The binder covered a mostly nonpolar patch of strands and loops on its target, along with some charged residues at the margins and a C-terminal tail ending in two glycines. That target was the sulfur carrier subunit of molybdopterin synthase from a Panagrolaimidae nematode, and the binder was a 92-residue miniprotein. All structures and outcomes here were computed, with predicted complexes judged at their interface, and none was measured.

Target sequence: MTFEVHILLFGSARELAGNDRIKINVKPQTTTAEIVHEISEKYPILKEIAPHCVLAVGERYRHHHERLFLESSTEIALIPPISGG

Starting binder: RTLIIPYRERGRERELRIDENGSYESTGSFGLYAWMRRVSGSDEWVVNILLPADLDEDDVDDFLDTLRENFDDDDIDIDVDDDGSVMVSIRQ

Folding the sequences together gives this model.
């Protein structure tokens, strides 16, 4: 059982994708690593940066392998590191 | 809405610039993570900054000291995670 969620894109991820959000299919019980993997597989343009990003779920940053319990209303953001200027 | 957050990086003054459209950049070299969102049902904004665990303790202290110089302490929330990373939330 999977459902579709939106991943909000920020910084270089938003610039690369040309969109402020993307859609992926997730299980209700998943991990941050699985979400990053799905993003990389469904959106190859993000594949290089996605492993270097952190996820924010419900306004909290989540650890790389953290277990997540998602609903269709869950807010997820893909946050790339800030590149030096 | 754009927020400019000054900070110090090894004695040099830097800026973190974040806007409501998801654009952000910094004049520094720290591998920071930041995003800004409006609080649902409110006129307030929250800027969330993650200082990763691999930053030197002195660099983290300098960053936080600069935040306290520029923002009201009552608006700053600091959470130190088990892995040593530091999450900072600033209400605006």
């Amino acid at each position: 059982m999977t459902f579709e969620v939106h991943i909000l894109l920020f910084g270089s991820a938003r610039e690369l994708a040309g969109n402020d959000r993307i859609k992926i299919n997730v299980k209700p019980q998943t991990t941050t690593a699985e979400i990053v993997h799905e993003i990389s597989e469904k959106y190859p343009i993000l594949k290089e940066i996605a492993p270097h990003c952190v996820l924010a779920v419900g306004e909290r940053y989540r650890h790389h392998h953290e277990r997540l319990f998602l609903e269709s209303s869950t807010e997820i953001a893909l946050i790339p590191p800030i590149s030096g200027g | 809405r754009t927020l400019i957050i000054p900070y110090r990086e090894r004695g040099r003054e830097r800026e973190l610039r974040i806007d409501e459209n998801g654009s952000y950049e910094s004049t520094g070299s720290f591998g920071l993570y930041a995003w800004m969102r409006r609080v649902s049902g409110s006129d307030e904004w929250v800027v969330n900054i993650l200082l990763p665990a691999d930053l030197d303790e002195d660099d983290v202290d300098d960053f936080l000291d600069t935040l306290r110089e520029n923002f009201d302490d009552d608006d700053i929330d600091i959470d130190v995670d088990d892995d040593g990373s530091v999450m900072v939330s600033i209400r605006q």

Each variant was built on the baseline, the best design up to that point, and compared with it. Mutations always refer to the binder.

## D79E

Binder D79, on a strand, only grazed target R60. Lengthening it to glutamate left predicted binding essentially unchanged, and the starting design remained the baseline. E79 also just brushed R60, so the extra reach apparently added little.

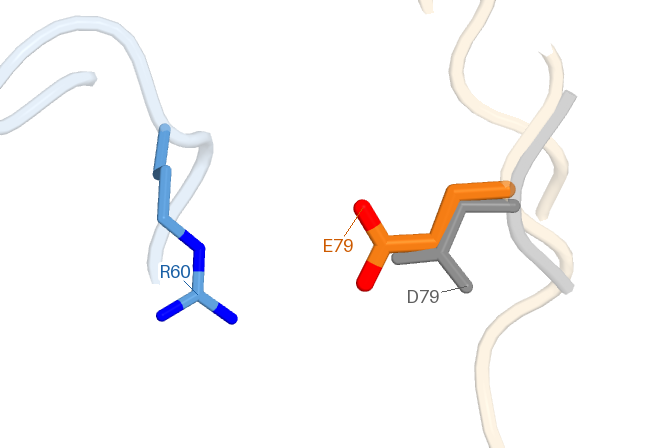
D79E beside target R60, with the old side chain in gray, the new one in orange and target residues in blue. Here and below, any dashes link polar atoms that lie close in one sampled model; the description keeps to bonds found in a majority of the models.

## Y24D

Binder Y24 lay against target F10, G11, P80 and I82 and hydrogen-bonded to the backbone of P80. With aspartate there, the design was predicted to bind more tightly and became the baseline. D24 kept only the packing against I82, so the contacts do not explain the gain. The bulky ring may have hindered the fit nearby.

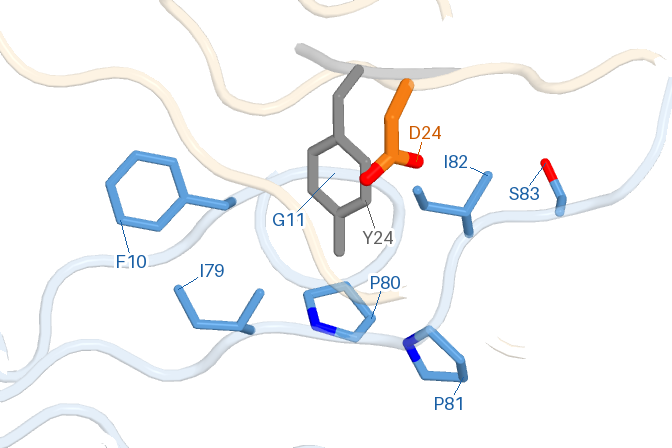
Y24D with target F10, G11 and the stretch from I79 to S83.

## W35Y and N48H

Binder W35 rested on target F10, A56 and I79, while N48, on the next strand, had no consistent contact in this baseline. Changing both gave a large predicted gain, and both were carried forward.

Y35 kept the tryptophan's partners and added target Y61. H48 packed against target E59 and Y61, hydrogen-bonding to E59 and, through a backbone interaction, to Y61. Histidine can offer a flat ring and a hydrogen-bond donor at once, which plausibly suited this aromatic and acidic pair, though the variant could not divide the credit between the mutations.

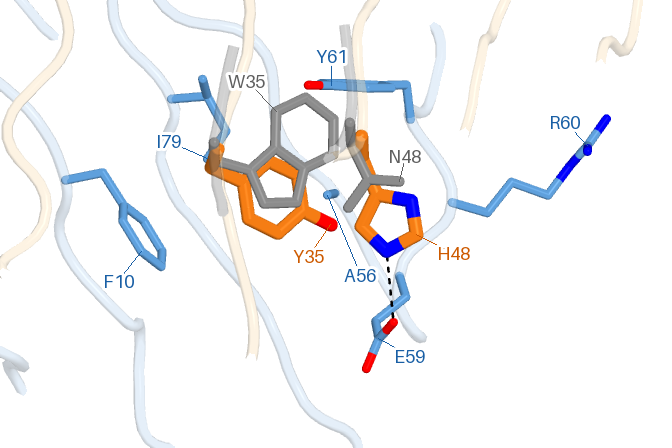
W35Y and N48H among target F10, A56, E59, R60, Y61 and I79.

## A34F

Binder A34, on a strand, made only glancing contact with target Y61, I79 and I82. Phenylalanine brought a predicted loss and was dropped. F34 packed on I82, but binder L16 lost its own contact there, and the bonding around binder N21 and G22 shifted. The ring may have displaced existing packing.

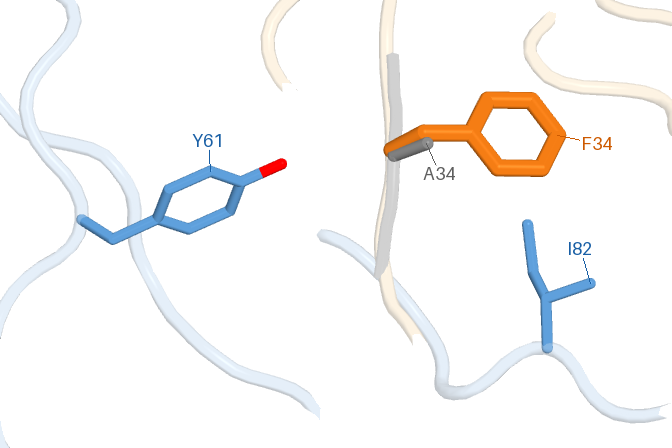
A34F near target Y61 and I82.

## L32Q

Binder L32 held target I82 in two ways, through side-chain packing and a hydrogen bond between the backbones. The glutamine variant was predicted to bind far more weakly and was rejected. It could not be placed reliably on the target, leaving no new contacts to read. A polar amide was probably a poor partner for isoleucine.

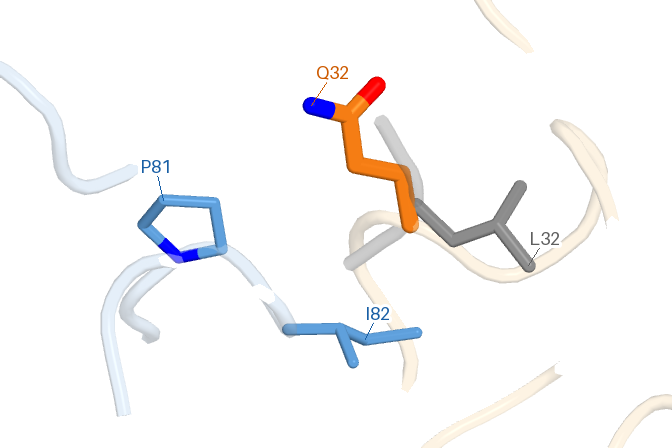
L32Q beside target P81 and I82.

## S26N

The backbone of binder S26 hydrogen-bonded to that of G85, the target's last residue. Asparagine produced a predicted gain and joined the baseline. N26 kept that bond, binder G28 added another to G85, and binder Y33 regained a bond to the backbone of target H52, although a few contacts elsewhere disappeared. Asparagine may have helped by shaping the chain that received the tail.

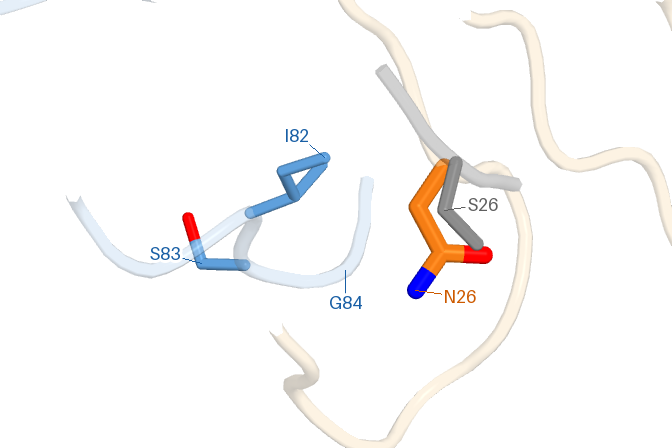
S26N alongside target I82, S83 and G84.

## Y35W

Binder Y35 sat against target F10, A56, Y61 and I79. Restoring tryptophan caused a large predicted loss, so tyrosine stayed. W35 touched more of the target, adding E59 and A77, but binder H48 stopped packing on E59. The larger ring may have crowded the histidine. With H48 present, at least, the predictions clearly preferred tyrosine.

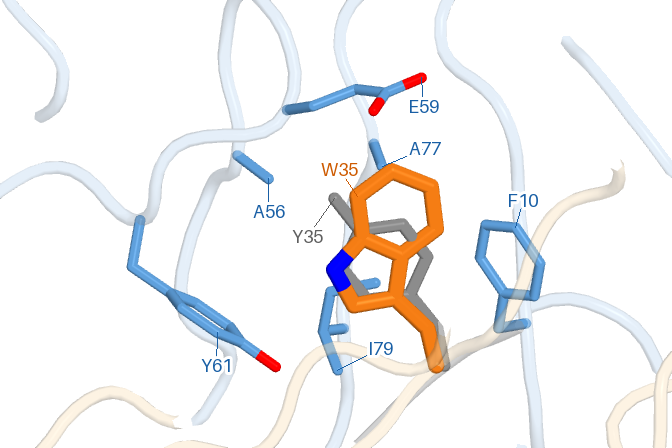
Y35W among target F10, A56, E59, Y61, A77 and I79.

## Y35F and R37A

This variant removed the hydroxyl from binder Y35 and shortened R37, which had packed on target L8 and F10 and formed a salt bridge with E75. It was predicted to bind much more weakly and was discarded. F35 retained the tyrosine's packing partners, whereas A37 merely skimmed target E59. Losing the arginine's contacts was the more visible explanation, but the missing hydroxyl could also have mattered.

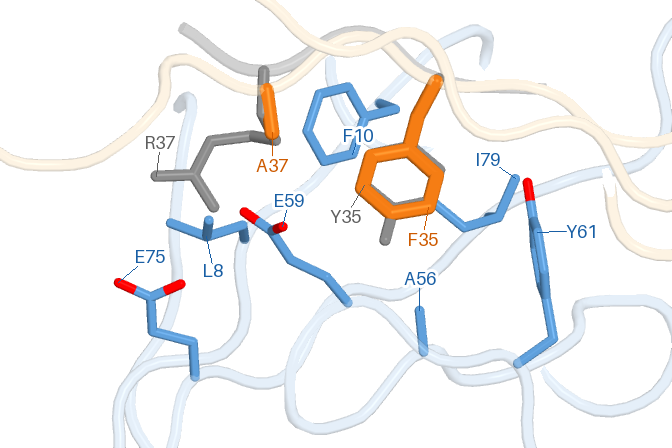
Y35F and R37A with target L8, F10, A56, E59, Y61, E75 and I79.

## N26G

Binder N26 was bonded backbone to backbone with target G85. A large predicted loss followed its replacement by glycine, and asparagine was retained. G26 hardly reached target G84 and G85, and binder G28 also lost its bond to the tail. Glycine's flexibility probably loosened this segment, showing how a backbone contact can depend on the residue that carries it.

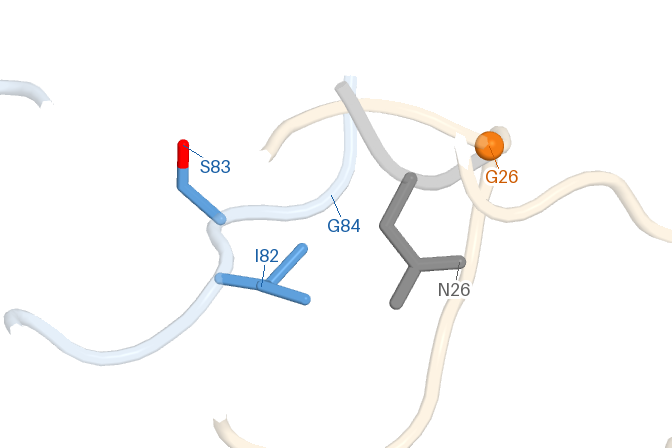
N26G alongside target I82, S83 and G84.

## L32A

Here binder L32, which both packed on target I82 and bonded to its backbone, was trimmed to alanine. The design was predicted to bind more weakly and was set aside. The backbone bond survived, but neither A32 nor binder D24 packed on I82, and binder G28 released target G85. A methyl group seemed too small to secure the tail.

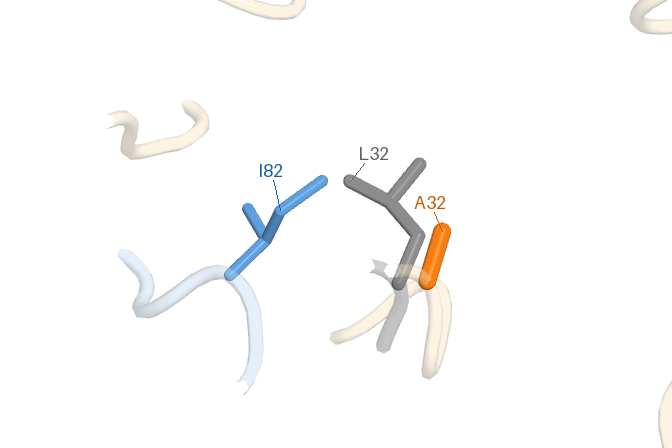
L32A next to target I82.

## F30R and D79E

Binder F30, in a loop, lightly touched target I82 and G84, and D79 by now formed a salt bridge with target R60. Mutating both led to a predicted loss, so neither change was kept.

E79 preserved the salt bridge, while R30 found no stable partner, and binder D24 and G28 lost their contacts with the tail. Since D79E alone had been neutral, F30R was the likelier cause, although that earlier comparison used a different baseline.

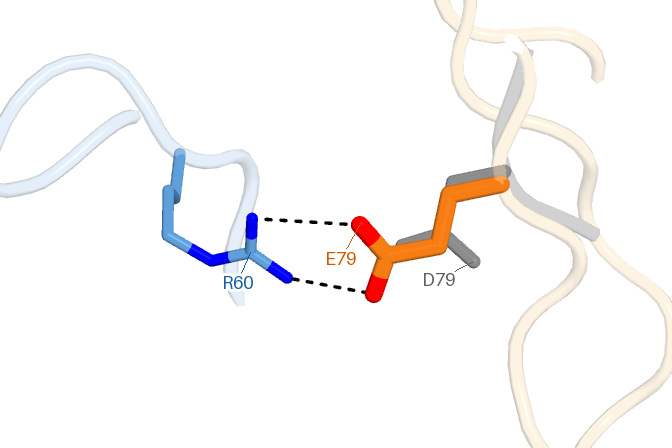
The D79E mutation of this pair, beside target R60.

## L32N

Asparagine was next to replace binder L32, the packing and backbone partner of target I82. The result was a predicted loss, and leucine stayed. N32 kept the backbone bond without the packing, and binder L16 and G28 also came away from the tail. New contacts elsewhere, including a salt bridge from binder R37 to target E59, apparently did not compensate. Taken together, the substitutions at 32 suggested a need for both size and nonpolar character.

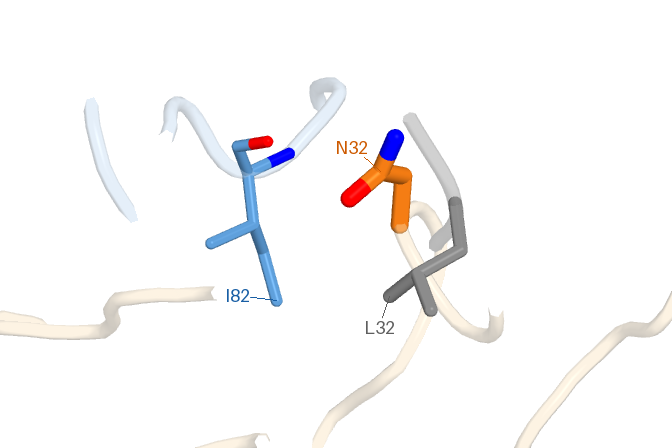
L32N next to target I82.

## N21Y and T27N

Binder N21, in a loop, made a backbone hydrogen bond with target R14, while T27, in another loop, scarcely met G85. The double mutant was predicted to bind far more weakly and went no further.

Y21 packed on R14 without the hydrogen bond, and N27 brushed target S83 and G84. Binder D24 lost its packing on target I82, and H48 its hydrogen bond to target E59. Such scattered changes suggested a shifted pose, which could not be assigned to either mutation.

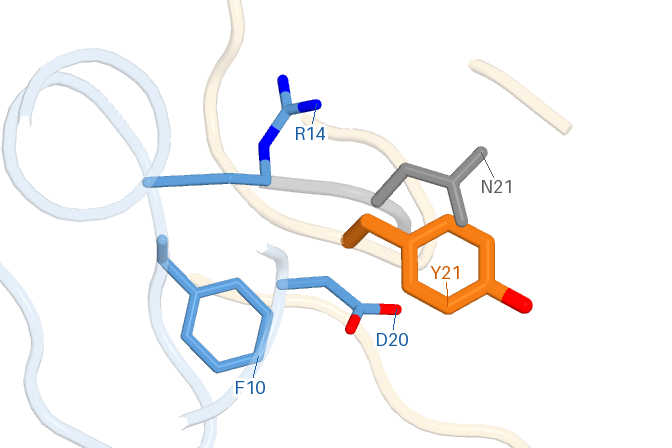
N21Y near target F10, R14 and D20, with the old binder laid onto the new pose.

## I49F and L50A

On one binder strand, I49 made slight contact with target Y61, and L50 packed against V54 and Y61. Enlarging the first and shrinking the second brought a large predicted loss, leaving the baseline unchanged. No trustworthy pose emerged. Alanine may have left a gap at the nonpolar patch, or phenylalanine may have disturbed the binder's fold.

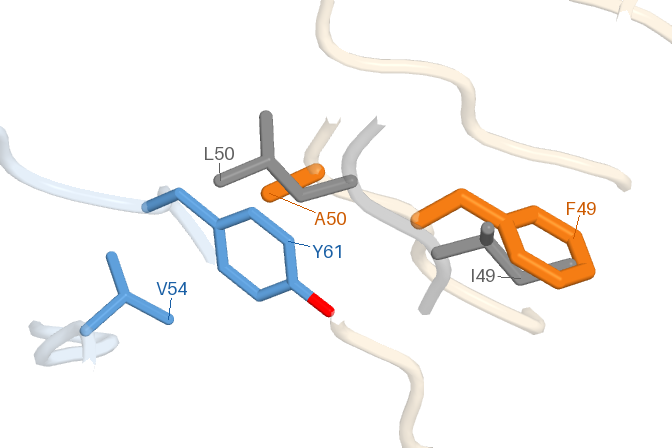
I49F and L50A near target V54 and Y61.

## N26L

Leucine replaced binder N26, whose backbone bonded to target G85. This variant was predicted to bind much more weakly and was not adopted. Its position on the target was too uncertain to interpret. Since serine and asparagine had supported the bond and glycine had not, the site seemed to prefer a small polar side chain.

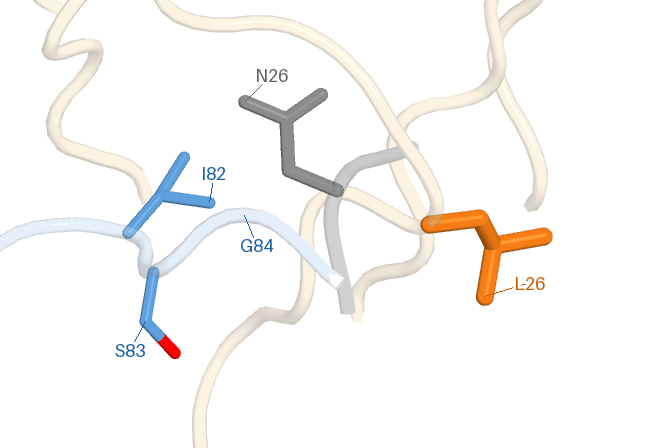
N26L alongside target I82, S83 and G84.

## S23E

Binder S23, on a strand, lay just within reach of target E15. Glutamate gave a predicted gain and entered the baseline. That put two negative charges close together, so the local chemistry did not explain the result. Binder N21 gained packing on target R14 and a backbone bond with G11, but those contacts had also appeared in variants with predicted losses.

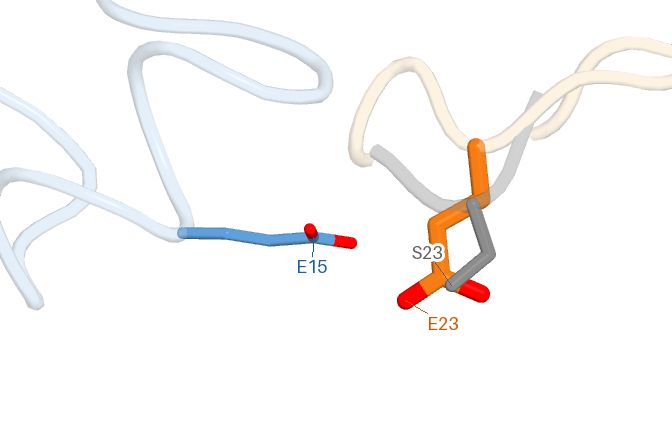
S23E beside target E15.

## What this target wants

The best design overall carried S23E, Y24D, S26N, W35Y and N48H. It had a confidently modelled interface and was predicted to bind far more tightly than the start.

Final binder: RTLIIPYRERGRERELRIDENGEDENTGSFGLYAYMRRVSGSDEWVVHILLPADLDEDDVDDFLDTLRENFDDDDIDIDVDDDGSVMVSIRQ

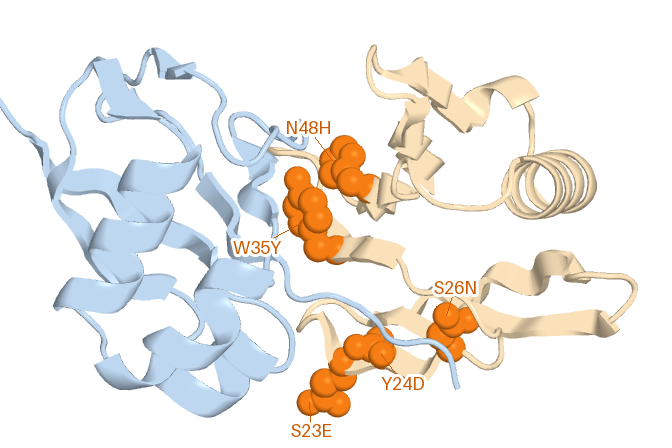
The final complex, with the target in pale blue, the binder in pale orange and side chains that differ from the start as orange spheres.

The predictions favor a firm hold on the target's tail. That means leucine at binder position 32 against target I82, and a small polar residue, preferably asparagine, at 26, where the backbone joins that of G28 in bonding to target G85. They also favor aspartate over tyrosine at binder position 24 and glutamate over serine at 23, for reasons the contacts leave open.

On the nonpolar patch, the favored arrangement has binder Y35 over target F10, A56, Y61 and I79, with binder H48 meeting target E59 and Y61. Binder R37, paired with target E75, and binder L50, against target V54 and Y61, look worth preserving, though neither was changed alone. Binder Y33 also packs broadly here but was never varied.

The predictions argue against alanine or polar amides at binder position 32, glycine or leucine at 26, phenylalanine at 34, and tryptophan at 35 alongside H48. A larger side chain that touches more of this target does not necessarily improve predicted binding.